# Reading the interface between a nanobody and ribosomal protein bL21

The target is bL21, a protein of the bacterial large ribosomal subunit.

Target sequence: MYAVVETGGKQYKVAKSEIILVERLKAKEGAEVKLSKVLLAKEGNTTHIGNPYLKGSHVVCDVLGSARGDKVIAYKYKKRKSEKKKIGHRQDFTKLKVKEIEIAE

Starting nanobody: QVQLVESGGGLVQAGGSLRLSCAASGSFSRFISEGWYRQAPGKERELVAAIYRDGSTKYADSVKGRFTISRDNAKNTVYLQMNSLKPEDTAVYYCNFRSPAGDPDEGIEVLYWGKGTPVTVSS

Computed backbone of the complex, before any changes:
Amino acid sequence: MYAVVETGGKQYKVAKSEIILVERLKAKEGAEVKLSKVLLAKEGNTTHIGNPYLKGSHVVCDVLGSARGDKVIAYKYKKRKSEKKKIGHRQDFTKLKVKEIEIAE
Amino acid sequence: QVQLVESGGGLVQAGGSLRLSCAASGSFSRFISEGWYRQAPGKERELVAAIYRDGSTKYADSVKGRFTISRDNAKNTVYLQMNSLKPEDTAVYYCNFRSPAGDPDEGIEVLYWGKGTPVTVSS
């Protein structure tokens, strides 16, 4: 069984016990979070497709902590300087462990 | 960051009453709901009662008419008044506060749990 959830404008395929990295959430390590934007779920041979979300469905996760992605190097040009300026930019992520996928009827 | 402190549990005779309290402390935004869950030995944790921001309530069938959930918004405290207690009400009771993890429209909730307060109802 798996579901596809939406958070932070991105979609994630999730299954029980799986660890995923999502856009940063306001939740601390040890907290439990509930994701309600479930786009679809597959249970055996049955596929549940939302319009756009499966009403009443949710995915429950434990917050394992924060994670940082690789630095994204961005170059900015100033018209009069003709100079590349290296700007370090890191994406903050929240590490989640999927505990439960609840599909509404 | 929210910390939940439960109190009011203990040993009580069947037919008796207890009042559980759960105080939330720390910095937080709006709660979506507050509630009480319980877990008896060898059983799954189950919802006992919930109160929502609009004041509406929900109860497990097994406690309807006996238990009353209430909230004191000024103290950020939720209560569970348990009357006519039965031995089958014996469990560890957990309070639960639910808040948005950011923009409410994102459909992401953070669930805060207390450490639990044991309730034993003797015959």
């Amino acid at each position: 069984m798996y579901a596809v959830v939406e958070t932070g404008g991105k979609q994630y395929k999730v299954a029980k016990s799986e660890i995923i990295l999502v856009e940063r959430l306001k939740a601390k390590e040890g907290a439990e979070v509930k994701l309600s934007k479930v786009l679809l779920a597959k249970e055996g041979n049955t596929t549940h497709i939302g319009n756009p979300y499966l009403k009443g469905s949710h995915v429950v996760c434990d917050v394992l902590g924060s994670a940082r992605g690789d630095k994204v190097i961005a170059y900015k040009y100033k018209k009069r300087k003709s100079e590349k300026k290296k700007i370090g930019h890191r994406q903050d992520f929240t590490k989640l462990k999927v505990k439960e996928i609840e599909i509404a009827e | 960051q929210v910390q939940l402190v439960e109190s009011g549990g203990g040993l009580v005779q069947a037919g008796g009453s207890l009042r559980l309290s759960c105080a939330a402390s720390g910095s937080f935004s709006r709660f979506i709901s507050e509630g009480w869950y319980r877990q008896a030995p060898g059983k799954e944790r189950e919802l006992v009662a919930a109160i929502y921001r609009d004041g509406s309530t929900k109860y497990a069938d097994s406690v309807k008419g006996r238990f009353t959930i209430s909230r004191d918004n000024a103290k950020n405290t939720v209560y569970l008044q348990m009357n006519s207690l039965k031995p089958e009400d014996t469990a560890v009771y957990y309070c639960n506060f639910r808040s948005p993890a950011g923009d409410p429209d994102e459909g992401i909730e953070v669930l805060y749990w207390g450490k639990g307060t044991p309730v034993t109802v003797s015959s």

All structures and outcomes here come from prediction, with no binding measured. Numbering is sequential along each chain, not an antibody scheme.

The nanobody sits on the target mainly through its CDR3 loop. Its Gly107, Glu109 and Leu111 form backbone hydrogen bonds with target Ser36, Lys34 and Glu32, the alternating pattern of paired strands. Binder Ala101 and Asp105 add hydrogen bonds to target Lys26 and Lys37, while Ile108, Val110 and Leu111 supply hydrophobic packing.

Each variant is compared with the parent, the best design so far. Mutated positions belong to the binder and lie in CDR3 unless noted.

## 1. Arg98Tyr and Gly107Asn

Arg98 lies near the similarly charged target Lys34, and Gly107 pairs with target Ser36. Would Arg98Tyr with Gly107Asn make the complex more or less stable?

Less stable, by prediction. No reliable pose emerges, so neither mutation can be singled out.

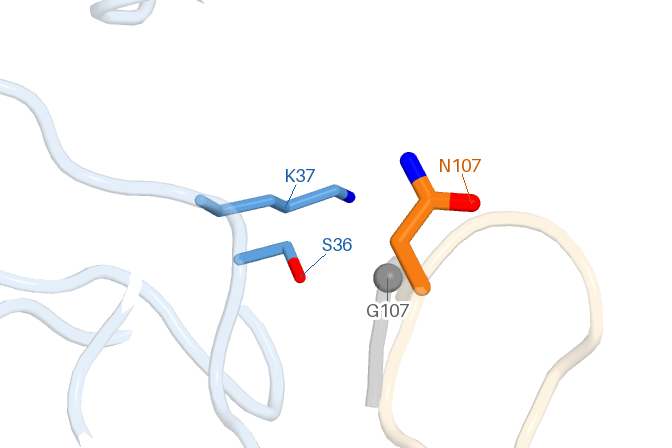
Gly107Asn near target Ser36 and Lys37, with the old side chain gray, the new one orange and target residues blue. Throughout, dashed lines are the polar contacts of just the one model drawn; a bond that most other predictions lack is treated as absent in the text.

## 2. Leu111Pro

Leu111 bonds to the backbone of target Glu32 and rests against Glu32, Val33 and Lys34. Is Leu111Pro bad news for binding?

Yes, predicted binding suffers, and the placement becomes uncertain. Proline lacks a backbone NH and leucine's reach, so it probably disrupts both pairing and packing.

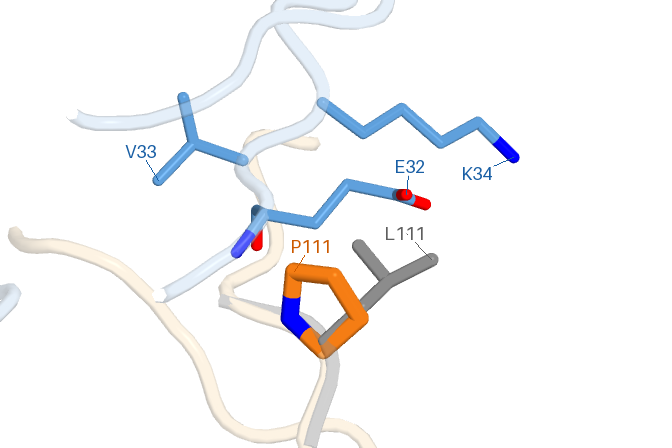
Leu111Pro laid onto the parent's pose, beside target Glu32, Val33 and Lys34.

## 3. Arg98Glu

Arg98 holds a positive charge near target Lys34. Suppose we claim that Arg98Glu binds better than the parent. Agree or disagree?

Agree: it is predicted to bind better. Glu98 forms a salt bridge with Lys34, although Leu111 slips off target Val33. Turning repulsion into attraction likely explains the gain, and this variant becomes the parent.

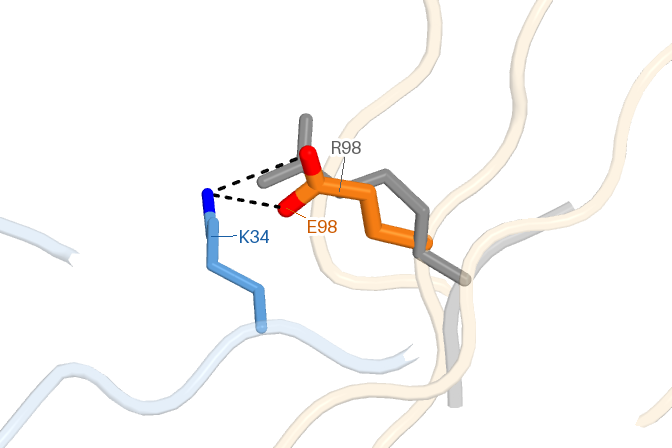
Arg98Glu beside target Lys34.

## 4. Gly102Thr and Leu111Asp

Gly102 grazes target Lys26, while Leu111 pairs with Glu32 and leans on Glu32 and Lys34. Do Gly102Thr and Leu111Asp compromise binding?

Yes, severely, in the prediction, and no dependable pose remains. Aspartate plausibly brings an unwelcome negative charge toward Glu32, though the threonine may contribute.

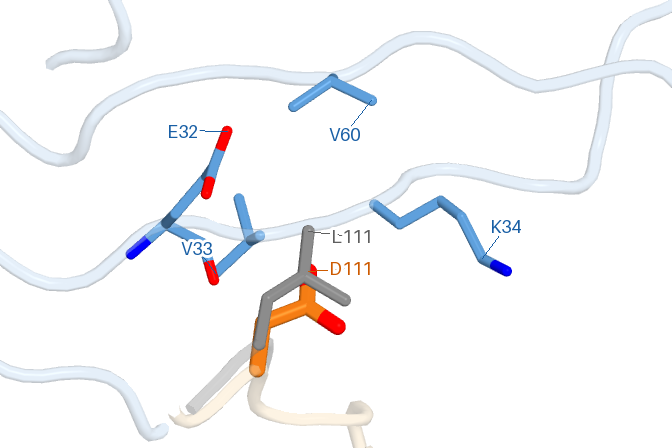
Leu111Asp laid onto the parent's pose, with target Glu32, Val33, Lys34 and Val60.

## 5. Gly107Pro and Glu109Asp

Gly107 and Glu109 pair with target Ser36 and Lys34, and Glu109 also hydrogen-bonds to Ser36. True or false: Gly107Pro with Glu109Asp binds about as well as the parent?

False; predicted binding is far worse, and the arrangement is uncertain. Proline may break the strand pairing, but the shorter acid cannot be cleared of blame.

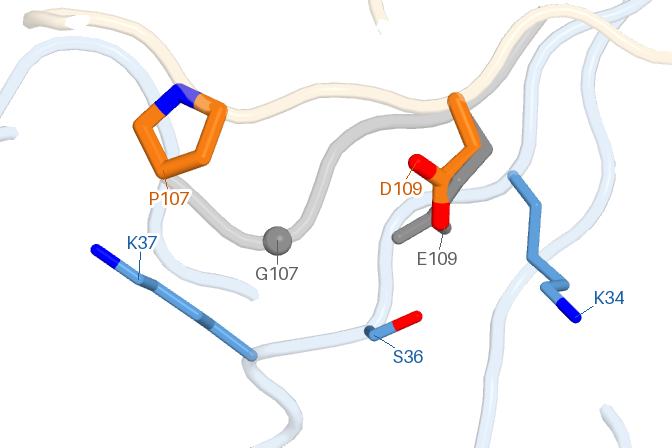
Gly107Pro and Glu109Asp near target Lys34, Ser36 and Lys37.

## 6. Ala101Leu and Val110Ile

Ala101 bonds to the backbone of target Lys26, and Val110 now only brushes Lys26, Ala27 and residues 31 to 33. Does Ala101Leu with Val110Ile outperform the parent?

Yes, it is predicted to. Leu101 trades the hydrogen bond for packing against Lys26 and Ala27, while Ile110 skims Ala31 and Glu32. Glu109 settles against target Lys34, and Ile108 leaves Leu25. Added hydrophobic contact may be the reason. Both mutations carry forward.

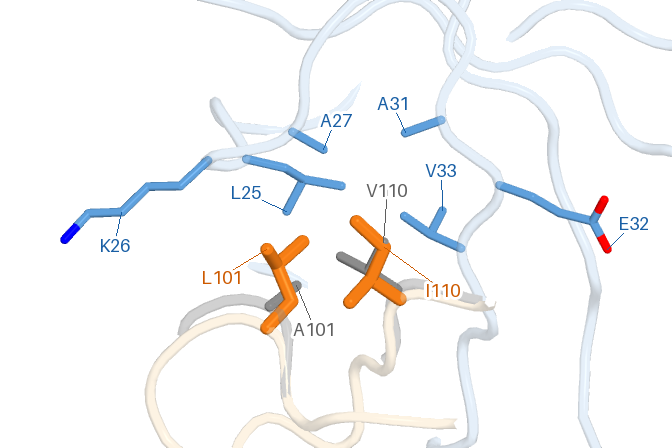
Ala101Leu and Val110Ile among target Lys26, Ala27, Ala31 and Glu32.

## 7. Glu106Pro and Ile110Ala

Glu106 lightly touches target Gly8 and Lys37, as Ile110 does Ala31 and Glu32. Would Glu106Pro with Ile110Ala leave the complex more or less stable?

Much less stable, as modelled, with no trustworthy pose. Such faint contacts hardly explain this; proline may distort the loop, or alanine may weaken the strand.

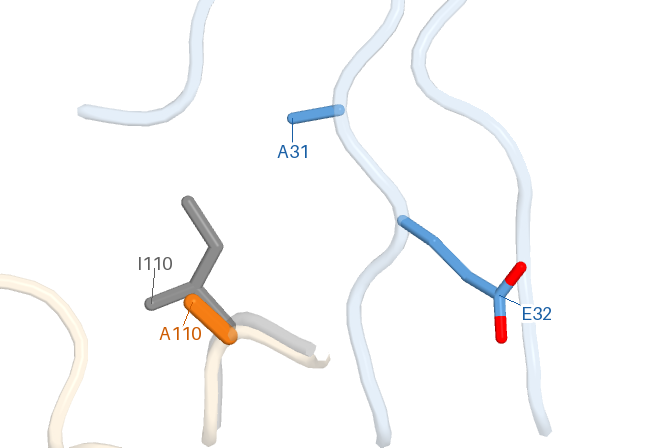
Ile110Ala near target Ala31 and Glu32.

## 8. Glu98Arg and Leu101Ala

Glu98 forms the salt bridge with target Lys34, and Leu101 lies against Lys26 and Ala27. Is restoring the originals, through Glu98Arg and Leu101Ala, bad news?

Yes, computed binding falls. Like charges meet again at Lys34, and Ala101 scarcely reaches Lys26. New contacts from binder Gln1, Glu106 and Ile110 apparently cannot compensate.

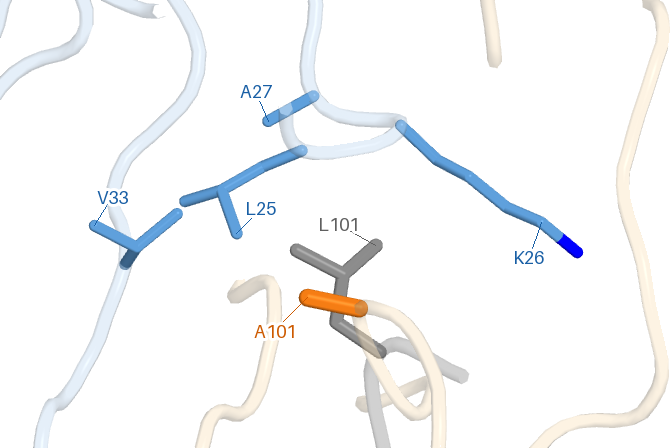
Leu101Ala beside target Leu25, Lys26, Ala27 and Val33.

## 9. Leu101Trp and Gly107Val

Leu101 covers target Lys26 and Ala27, and Gly107 pairs with Ser36. The claim is that Leu101Trp with Gly107Val binds better. Do you agree?

You should disagree; it is predicted to bind far worse and has no convincing pose. Tryptophan may be too bulky, or branched valine may not suit glycine's backbone shape.

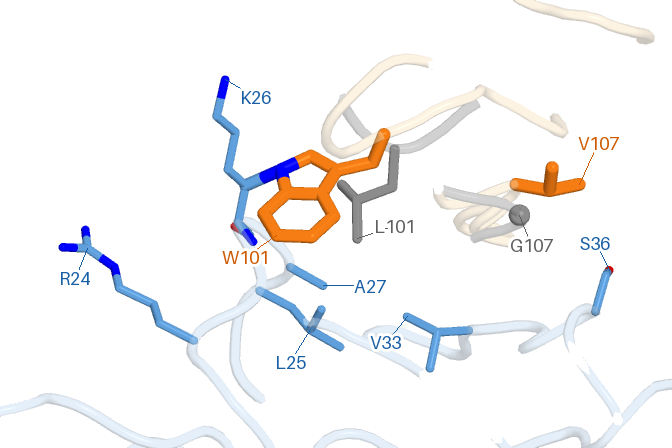
Leu101Trp and Gly107Val with target Lys26, Ala27 and Ser36.

## 10. Gly107Asp and Ile108Phe

Gly107 bonds to the backbone of target Ser36, and Ile108 rests on Leu35. Do Gly107Asp and Ile108Phe compromise binding?

Yes, predicted binding drops. Asp107 hydrogen-bonds to target Thr7 and the Gly8 backbone and presses on Thr7 and Lys37. Phe108 reaches Leu25, Lys26, Ala27 and Val33. But the Ser36 bond, the Leu35 contact and binder Asp105's bond to Lys37 all disappear. The new contacts seem worth less than those they displace.

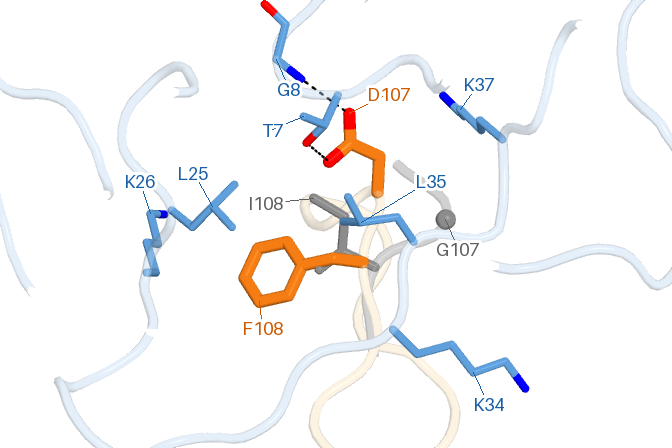
Gly107Asp and Ile108Phe among target Thr7, Gly8, Leu25, Lys26, Leu35 and Lys37.

## 11. Leu101Pro and Ile110Tyr

Leu101 leans on target Lys26 and Ala27, while Ile110 grazes Ala31 and Glu32. True or false: Leu101Pro with Ile110Tyr roughly matches the parent?

False; modelled binding is far worse, with no clear placement. A stiffened loop or a crowding aromatic ring could each be responsible.

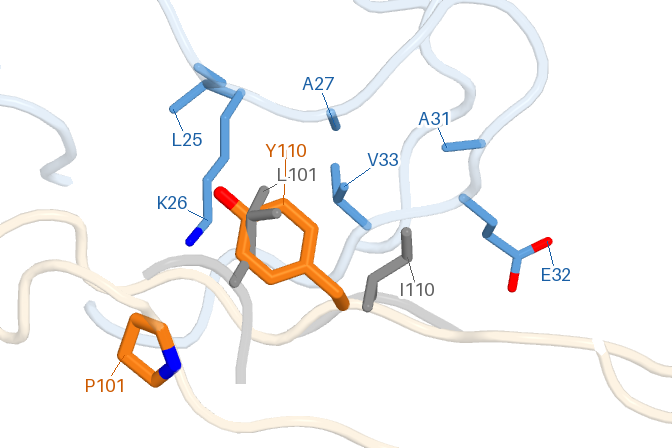
Leu101Pro and Ile110Tyr near target Lys26, Ala27, Ala31 and Glu32.

## 12. Ile110Val

Ile110 makes only glancing contact with target Ala31 and Glu32. Does Ile110Val outperform the parent?

No, they are predicted to perform alike, and isoleucine stays. Val110 just brushes Glu32 and Val33. The extra carbon seems to matter little, which points to Leu101 as the source of variant 6's gain.

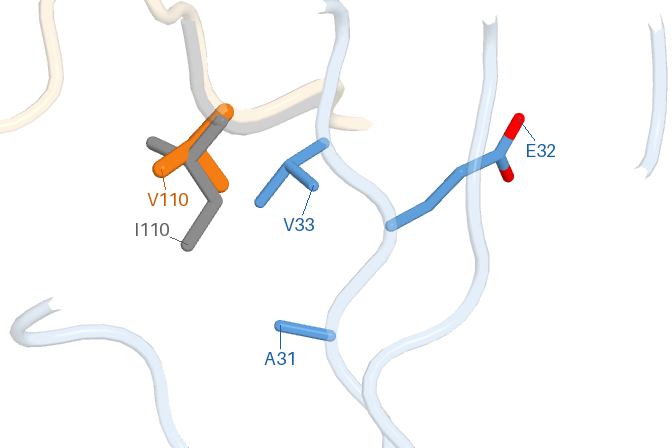
Ile110Val beside target Ala31, Glu32 and Val33.

## 13. Glu98Leu and Ile108Val

Glu98 offsets the charge of target Lys34, and Ile108 contacts Leu35. With Glu98Leu and Ile108Val, is the complex more or less stable?

Far less stable, the prediction says, and the pose is unresolved. Leucine cannot form the salt bridge and valine has less reach, so both may contribute.

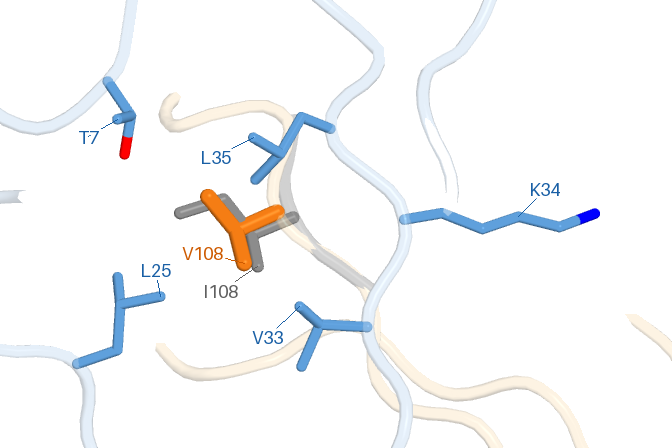
Ile108Val near target Thr7, Leu25, Val33, Lys34 and Leu35.

## 14. Glu106Asp and Glu109Ser

Glu106 skims target Gly8 and Lys37. Glu109 holds Lys34 through a backbone bond, packing and a salt bridge. Are Glu106Asp and Glu109Ser bad news?

No, good news: predicted binding rises. Asp106 grazes Lys37, Ser109 keeps only the backbone bond, and Glu98 now also packs against Lys34. Perhaps one well-placed acid serves that lysine better than two, though the mutations are not tested separately. Both join the parent.

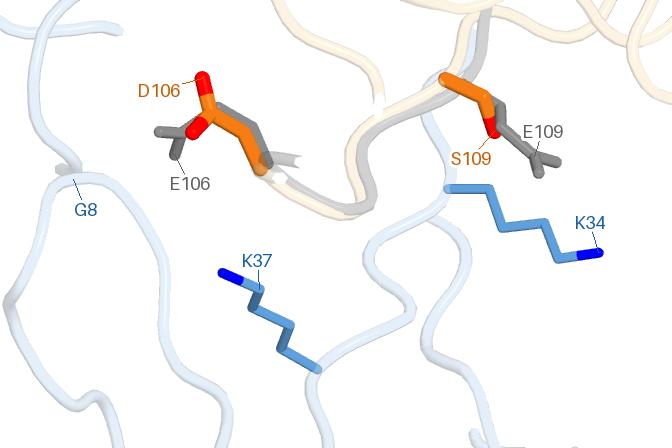
Glu106Asp and Glu109Ser with target Gly8, Lys34 and Lys37.

## 15. Phe31Leu and Asp105Ser

Phe31, in CDR1, has no lasting target contact, while Asp105 bonds through its backbone to target Lys37. Agree or disagree: Phe31Leu with Asp105Ser binds better?

Disagree; predicted binding is about equal, and the parent stays. Leu31 also lacks steady contact, and Ser105 keeps the bond, presumably because it needs no particular side chain.

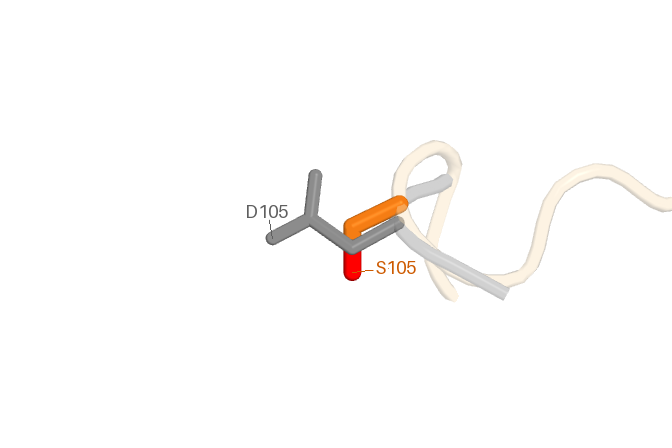
Asp105Ser, with no target residue close enough to draw.

## 16. Glu34Met and Pro100Ala

Neither the binder's Glu34, in CDR1, nor its Pro100 steadily touches the target. Do Glu34Met and Pro100Ala compromise binding?

No, they bring a predicted improvement, and both are kept. Neither new residue makes lasting contact, so the contacts offer no explanation. An indirect effect on CDR3 shape is possible.

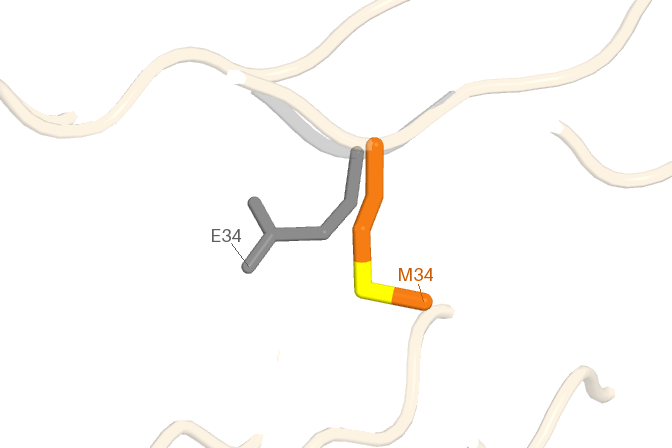
Glu34Met, with no target residue close enough to draw.

## 17. Glu98Trp and Asp105Glu

Glu98 packs against target Lys34 and forms a salt bridge with it, and Asp105 bonds to Lys37. True or false: Glu98Trp with Asp105Glu binds about as well as the parent?

False; predicted binding is far worse. Glu105 keeps the backbone bond, and Trp98 spreads over target Glu32, Val33 and Lys34 without a salt bridge. Ile110 gains Val33, but Leu111 loses Lys34 and Val60, and framework Trp113 loses a hydrogen bond to Glu32. The large ring probably displaces its neighbors.

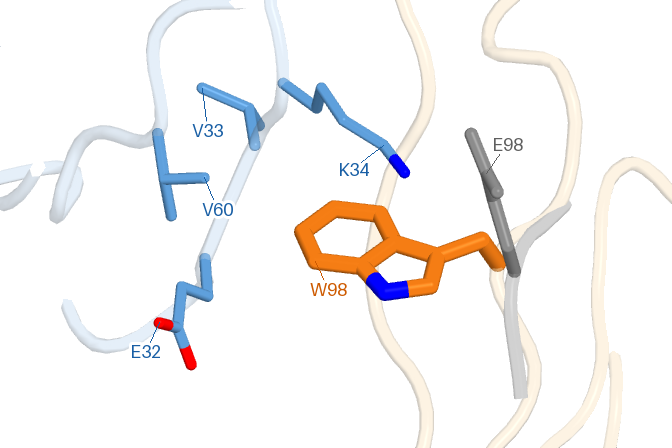
Glu98Trp beside target Glu32, Val33, Lys34 and Val60.

## What does this target want?

The best design is variant 16, carrying Glu34Met, Arg98Glu, Pro100Ala, Ala101Leu, Glu106Asp, Glu109Ser and Val110Ile. It is predicted to bind far better than the start, with a confidently modelled interface.

Final nanobody: QVQLVESGGGLVQAGGSLRLSCAASGSFSRFISMGWYRQAPGKERELVAAIYRDGSTKYADSVKGRFTISRDNAKNTVYLQMNSLKPEDTAVYYCNFESALGDPDDGISILYWGKGTPVTVSS

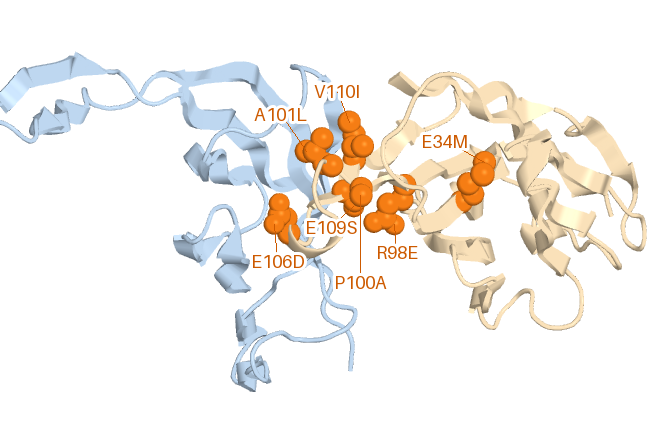
The final complex, with the target pale blue, the binder pale orange and side chains that differ from the start as orange spheres.

The predictions favor a CDR3 strand whose positions 107, 109 and 111 pair with the backbone of target Ser36, Lys34 and Glu32, flanked by hydrogen bonds from binder residue 105 to Lys37 and from Trp113 to Glu32. They favor glutamate at binder position 98 to meet Lys34, and medium-sized hydrophobic side chains elsewhere: Leu101 on target Lys26, Ile108 on Leu35, and Leu111 on Glu32, Lys34 and Val60. Serine suffices at 109, aspartate or serine at 105, and isoleucine or valine at 110.

They disfavor a positive charge at 98 and proline at 111. With less certainty, because these mutations come in pairs, they also warn against replacing Gly107, putting an acid at 111, or adding prolines or bulky aromatic rings to the contacting part of CDR3.